# Binder substitutions at the surface of an NlpE-family protein

The target was the NlpE-family copper homeostasis protein of Campylobacter pinnipediorum.

Target sequence: MKNSFLAVCTVALFAGCAINNSSSSMNNDMQDKVVSSYDMYSVAGVYKAVLPCASCEAIDTTLVLKNDGKFESLMEYKGGEQYTEKSSGTYNVKGDIVTVVNKYNKTSMFRVDNKSLKMLDAEGKEVTGPMAKFYVFKKM

Starting minibinder: VPPSYPYFFYPPPKKRIPPERFIRRMERAGLTRLAAVEAYAGRLEAEGRMTPEDRRRVAALRREAEREARQ

Structure prediction before any mutation:
């Protein structure tokens, strides 16, 4: 009675099922992971978004990802005090994530979605709800 | 807890616009008034501009939007 409940349920069966899942994961992960991967040559280009601003009407934003791993950005503040802000630095691509790093070592992350870059928050999460559409950079 | 929004390397403008302009723009873009007020609060937090006065203003805007949604 003691051996059948302790040995069967807790330790061996779930470990054995994990081994079977390892075999299944070999079969099912080959196509999806390869299709989702990007590199700087595939993401390089000019992207635009109109970002929300609580203290101005909008921020017309241009993001340039270069073939050499450098980025440039231009932000044009509209509606309130008008001015422009330029930024530059480097970027890297890992899977479907683009990370830009400015000269002050501050980062912004994007998920690639076809010809778009979806901005991610500091925790790497996509914006959800009715504001999500404002954080999509469209490739020009 | 206010919504978390991305912040892309920009300093906040010195001069502010009235909250009603942001809210109307969000409503024209399809948000309910309540969702627009919550988005306004979330943008203030992301821009690092949320003062105690802003919290009181947001709370008042939220209460009004909640009353309108029930009618």
């Amino acid at each position: 009675m003691k051996n059948s409940f302790l040995a069967v349920c807790t330790v061996a069966l779930f470990a054995g099922c994990a081994i079977n899942n390892s075999s299944s994961s070999m079969n099912n992960d080959m196509q999806d992971k390869v299709v989702s991967s990007y590199d700087m040559y595939s993401v390089a280009g000019v992207y635009k978004a109109v970002l929300p601003c609580a203290s101005c009407e909008a921020i017309d934003t241009t993001l340039v990802l270069k073939n050499d791993g450098k980025f440039e950005s231009l932000m044009e503040y509209k509606g309130g005090e008008q001015y422009t802000e330029k930024s530059s630095g480097t970027y890297n691509v890992k899977g479907d994530i683009v990370t830009v790093v400015n000269k002050y070592n501050k980062t912004s992350m994007f998920r690639v979605d076809n010809k778009s870059l979806k901005m991610l928050d500091a925790e790497g999460k996509e914006v959800t709800g009715p504001m999500a559409k404002f954080y999509v950079f469209k490739k020009m | 807890v206010p919504p978390s929004y991305p912040y892309f390397f920009y300093p906040p403008p010195k001069k502010r616009i009235p909250p009603e302009r942001f809210i109307r723009r969000m409503e024209r873009a399809g948000l309910t008034r309540l969702a627009a007020v919550e988005a306004y609060a979330g943008r203030l937090e992301a821009e690092g501009r949320m003062t105690p006065e802003d919290r009181r203003r947001v709370a008042a805007l939220r209460r009004e939007a909640e009353r309108e949604a029930r009618q």

Every structure and outcome here was computed, and none was measured in an experiment.

## The N-terminal loop and the helices

We begin with P6V and K15V in the binder: likely a poorer binder than the starting design. Both positions lay in the long N-terminal loop. P6 had nestled against target M119, L120, V127 and Y135, while valine found no lasting partner. K15 had touched target E81, and its replacement only grazed the surface. Proline's rigid ring may have helped seat the loop, though either change could have mattered.

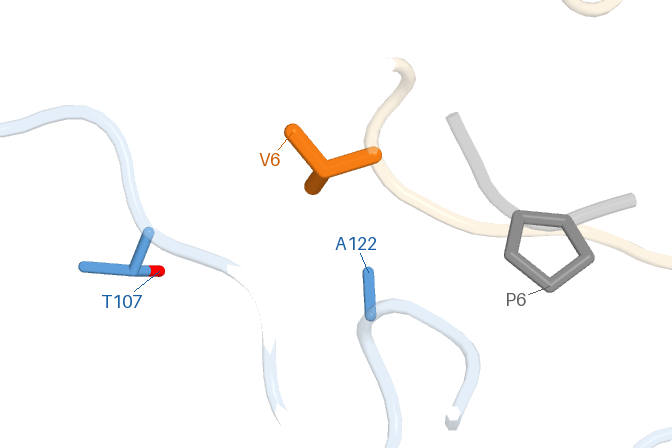
P6V near target T107 and A122, with the old binder laid onto the new pose, the old side chain gray, the new one orange and target residues blue. Only one of the repeated predictions is pictured each time, with dashes for its possible hydrogen bonds; only those that persist from model to model count as bonds in the text.

The F9L and L31K variant was also built from the start, and it was predicted to be much the weaker binder. F9 had occupied a patch including target F71, V100 and N102, and L31, between the first two helices, had rested on target P130 and M131. The variant could not be placed reliably. A charge beside proline and methionine seemed a plausible liability.

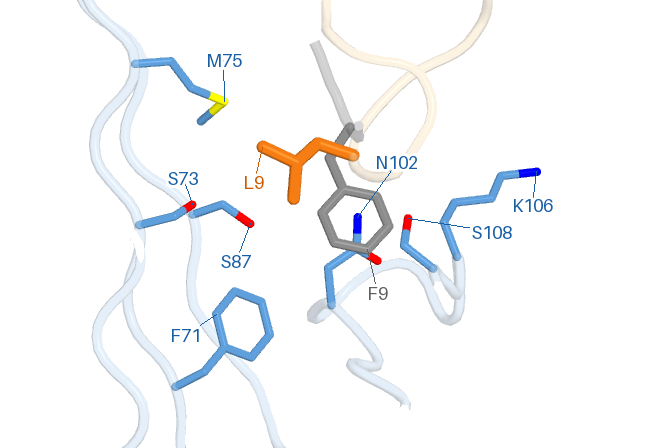
F9L among target F71, M75, N102, K106 and S108.

Relative to the start, R25Q with E47Q greatly weakened the predicted association. In helix 1, R25 had formed a salt bridge with target E57 and hydrogen bonds to the backbone of target C53 and E57. In helix 2, E47 had bonded to the backbone of target A54. No dependable binding arrangement emerged, perhaps because neutral amides could not replace one or both charged groups.

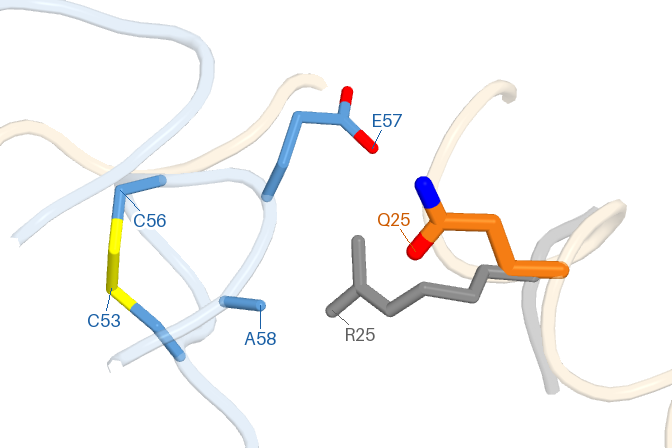
R25Q beside target C53, C56, E57 and A58, with the variant laid onto the earlier pose.

With A29E and A35E, the modelled complex seemed more tightly bound. Position 29, in helix 1, kept its backbone hydrogen bond to target K133 and its contact with target F134. In helix 2, the longer E35 settled against target P130, which alanine had hardly reached. That packing may have helped, as might a negative charge near the lysine. This variant became the current lead.

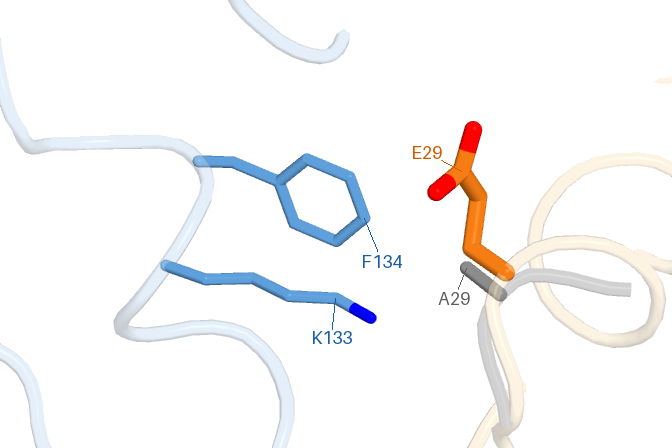
A29E beside target K133 and F134.

## The middle of the loop

Next came S4N and P11E, likely on par with the current lead. Position 4 stayed at the fringe, near target D121. E11 made backbone hydrogen bonds to target Y77 and Y83 but brought its charge close to target E85, so bonding and repulsion may have offset each other. The lead stayed as it was.

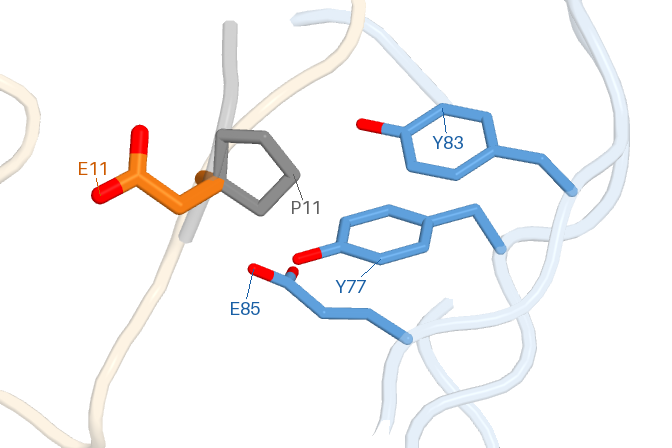
P11E with target Y77, Y83 and E85.

The F9V and E35V variant, built from the current lead, was computed to be the weaker binder. F9 touched the target only lightly in this lead, as did valine, and V35 still met target P130. Those contacts explained little, although the binder's neighboring F8 lost touch with target M75.

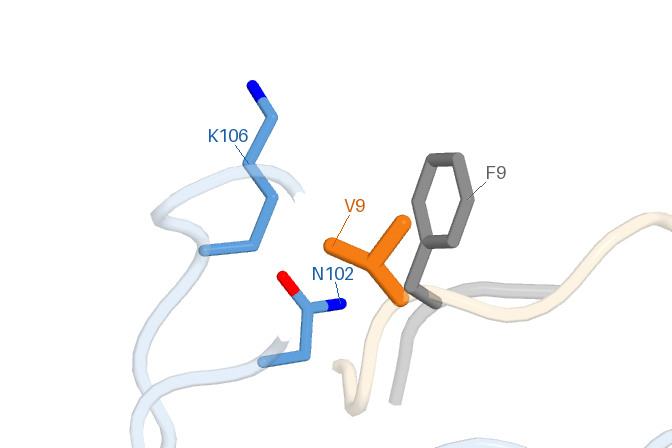
F9V near target N102 and K106.

## Around target A54 and M119

Relative to the current lead, Y40M with E47F sharply weakened the predicted association. Both helix 2 residues had engaged target A54. Methionine now only brushed it, and phenylalanine had no side-chain oxygen to accept the backbone's hydrogen bond. The binder's R49 also lost its bond to target S55, suggesting that this polar attachment had loosened.

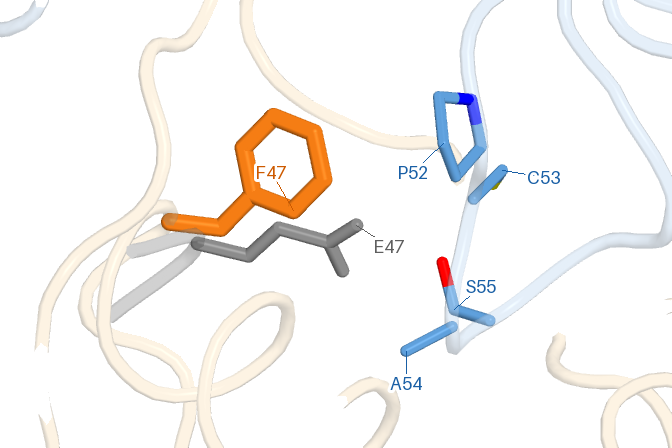
E47F by target P52, C53, A54 and S55.

With F8E and L31A, the modelled complex seemed far more loosely bound. The loop's F8 had sat against target M75, S108, F110 and M119, a largely nonpolar pocket ill suited to a carboxylate, and glutamate lay outside it. Alanine at 31 no longer reached target P130 and M131. Either loss of hydrophobic packing could have been costly.

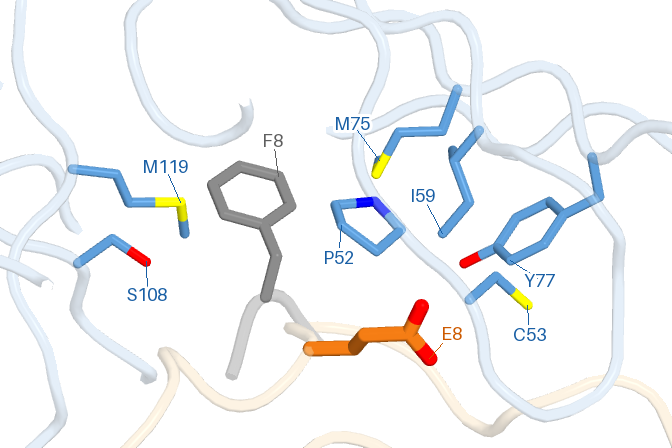
F8E with target I59, M75, Y77, S108 and M119.

Then came I17L and E47Y, likely a much poorer binder than the current lead. In the loop, leucine kept contact with target C56 and E57 but gave up S55. Tyrosine merely skimmed target P52, and the bond to the target's A54 backbone disappeared again. Suspicion therefore fell on the aromatic ring at 47, though it was not tested alone.

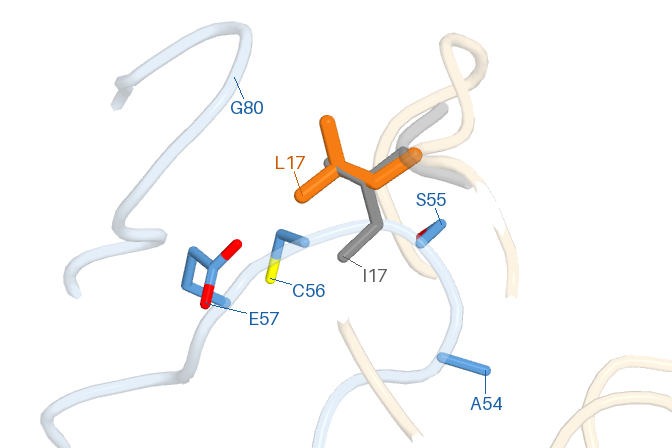
I17L alongside target S55, C56 and E57.

The P11E and R43V variant was built from the same lead and was predicted to be the stronger binder. In helix 2, valine gave up arginine's hydrogen bond to target Y135 but fitted against target P52, C53 and A54. E11 bonded through its backbone to target Y77 and E85, despite the nearby like charge. P11E had brought no gain alongside S4N, hinting that the compact, nonpolar valine mattered, without isolating it. Both substitutions were carried forward.

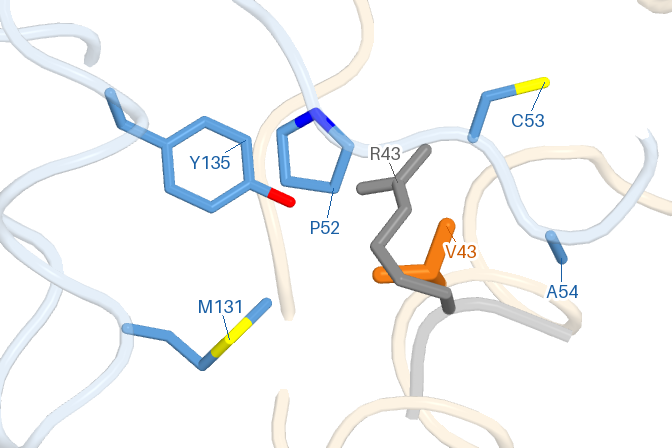
R43V with target P52, C53, A54 and Y135.

Against this new lead, P6L with L44W greatly weakened the computed association. Leucine left proline's site around target M119, V127 and Y135, and the binder's Y5 slipped off target V127 and M131. Tryptophan, in helix 2, kept target A54 and added S55. The loop's shift echoed the P6V variant, although tryptophan's bulk could also have contributed.

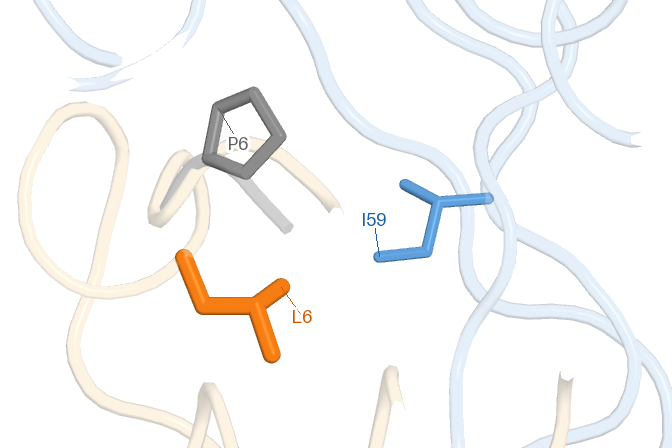
P6L near target I59, with the old binder laid onto the new pose.

## Along target S55 to E57

With R21G and F22L in helix 1, the modelled complex seemed just as tightly bound. Glycine surrendered the salt bridge to target E57, while leucine kept target A54 and traded C53 for P52. The binder's R25 found new hydrogen bonds to the backbone of target V50 and L51, which may have compensated. Neither substitution was kept.

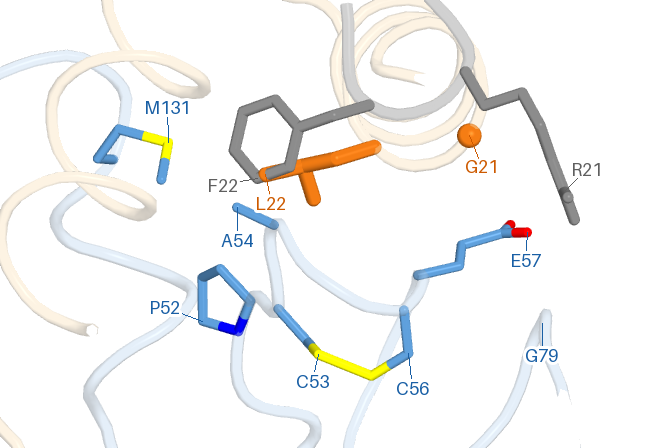
F22L and R21G with target P52, C53, A54 and E57.

I17T and R56M gave a binder likely level with the current lead, which stayed in place. Threonine made less packing contact than isoleucine but hydrogen-bonded to the backbone of target S55 and C56, apparently a fair exchange. Position 56 of the binder, in helix 3, had no persistent target contact before or after.

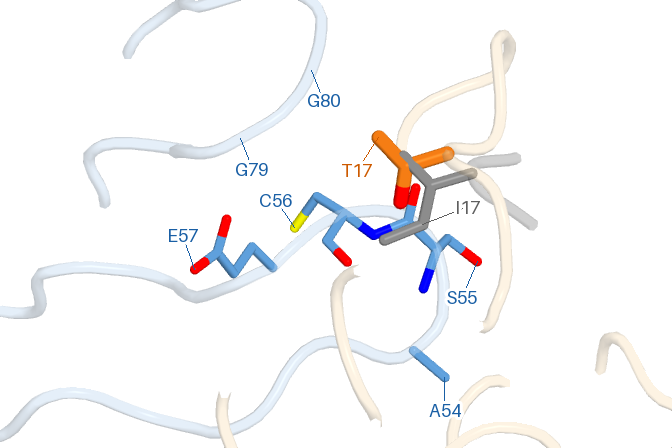
I17T beside target S55, C56 and E57.

The F9L and I17L variant was predicted to be neither stronger nor weaker than the current lead, and was set aside. L9 lost target F71 and V100 but held N102, K106, T107 and S108. L17 touched target C56 and G79 and made a backbone bond with S55. Since both leucines were tolerated here, L31K and E47Y became the likelier causes of the earlier setbacks, though the background had changed.

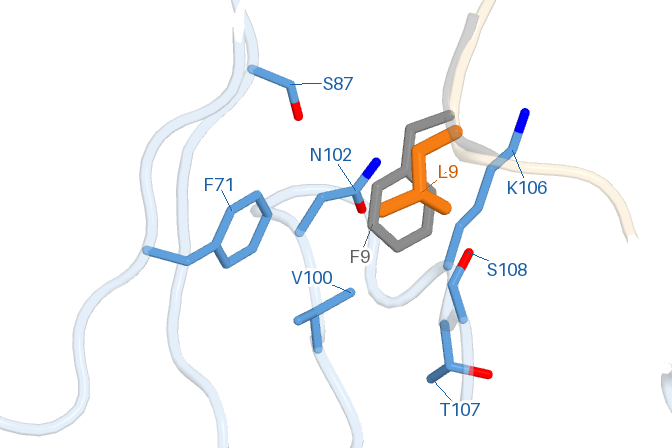
F9L among target F71, V100, N102, K106 and S108.

## The loop's aromatic stretch and its neighbors

Relative to the current lead, Y7V with E11Y strengthened the predicted association. Position 7 remained marginal, near target M119. Y11 lay against target M75, Y77 and E85, with backbone hydrogen bonds to target Y77 and Y83, and the binder's F8 gained contact with target L51. Replacing a repelled charge with a broad ring offered a reasonable explanation, though the substitutions came together. This variant became the current lead.

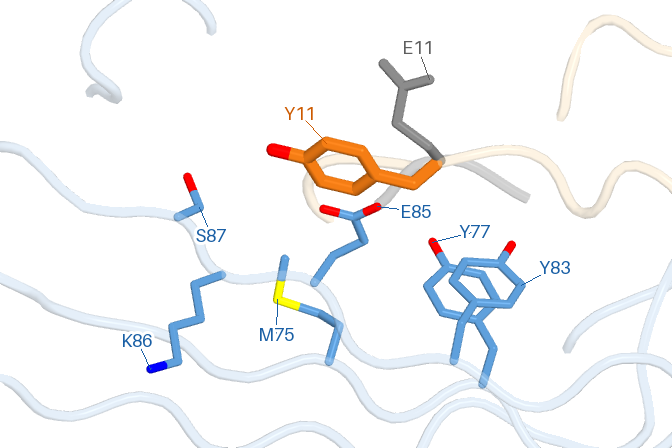
E11Y with target M75, Y77, Y83 and E85.

With F8R and E47F, the modelled complex seemed much looser. Arginine lay outside the nonpolar pocket, by target I59 and Y77, and the binder's Y11 lost its backbone bonds. Phenylalanine at 47 forfeited the hydrogen bonds to target A54 and S55. Either charge at position 8 had now left the pocket, but the change at 47 could also have explained this result.

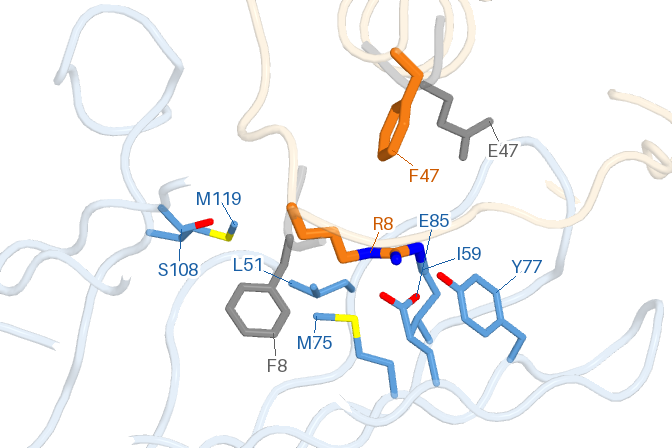
F8R and E47F, with target L51, I59, M75, Y77 and M119.

P6L and Y11F made what was likely a far poorer binder than the current lead. Leucine moved over to target N102 and K106, while the binder's P3 took over part of its former site. F11 retained the backbone bonds but stopped packing against target M75 and Y77. Every replacement of P6 had come with a rearranged loop, which suggested a cause without ruling out the missing tyrosine hydroxyl.

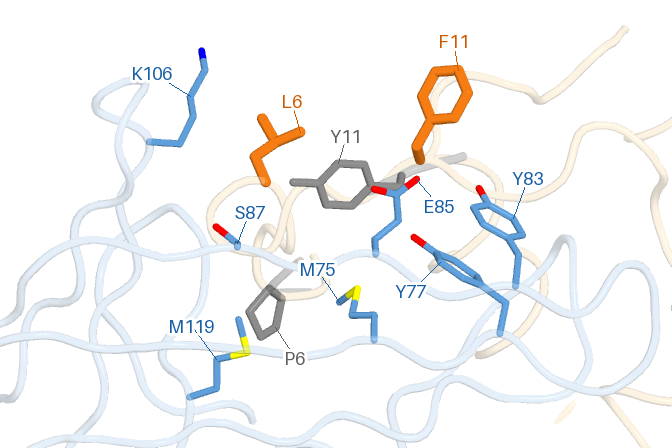
Y11F and P6L with target M75, Y77, Y83, E85, K106 and M119.

The V7Y and Y40A variant, built from the current lead, was expected to be the weaker binder. The restored Y7 only grazed target S108 and M119, and alanine at 40 scarcely reached target A54. The binder's Y11 also lost its packing against target M75 and Y77, so the cost could have arisen in the loop, in helix 2 or in both.

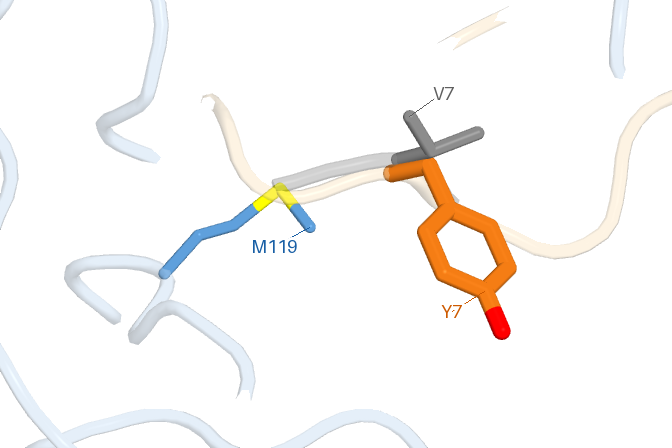
V7Y near target M119.

## The whole interface

The best design overall was the one that introduced Y7V and E11Y. It differed from the start by Y7V, P11Y, A29E, A35E and R43V, and it was predicted to bind far better, with a confidently modelled interface.

Final sequence: VPPSYPVFFYYPPKKRIPPERFIRRMEREGLTRLEAVEAYAGVLEAEGRMTPEDRRRVAALRREAEREARQ

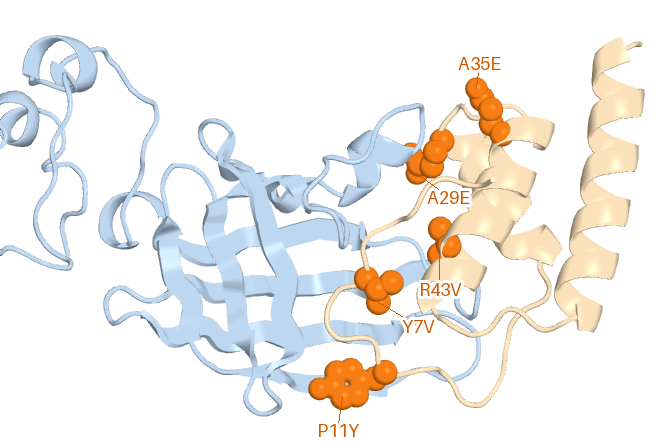
The final complex, with the target pale blue, the binder pale orange and side chains that differ from the start as orange spheres.

So what did this target want? Judging from paired substitutions, the predictions favored a binder loop anchored by rings: proline at 6 against target V127 and Y135, phenylalanine at 8 in the pocket lined by target M75, F110 and M119, and tyrosine at 11 beside target Y77. Binder position 9 suited phenylalanine or leucine, while 17 accepted isoleucine, leucine or threonine.

On the binder's helices, they favored glutamate at 47 for hydrogen bonding to target A54 and S55, with tyrosine at 40 and a compact valine at 43 packed nearby. They also favored keeping R25 within reach of the target backbone, and placing E29, L31 and E35 along the target's P130 to F134 stretch. The salt bridge from binder R21 appeared dispensable.

The predictions disfavored variants that replaced the binder's P6, put a charge at 8, shrank 9 to valine, traded L31 for lysine or alanine, removed the ring at 40, or exchanged E47 for an amide or an aromatic side chain.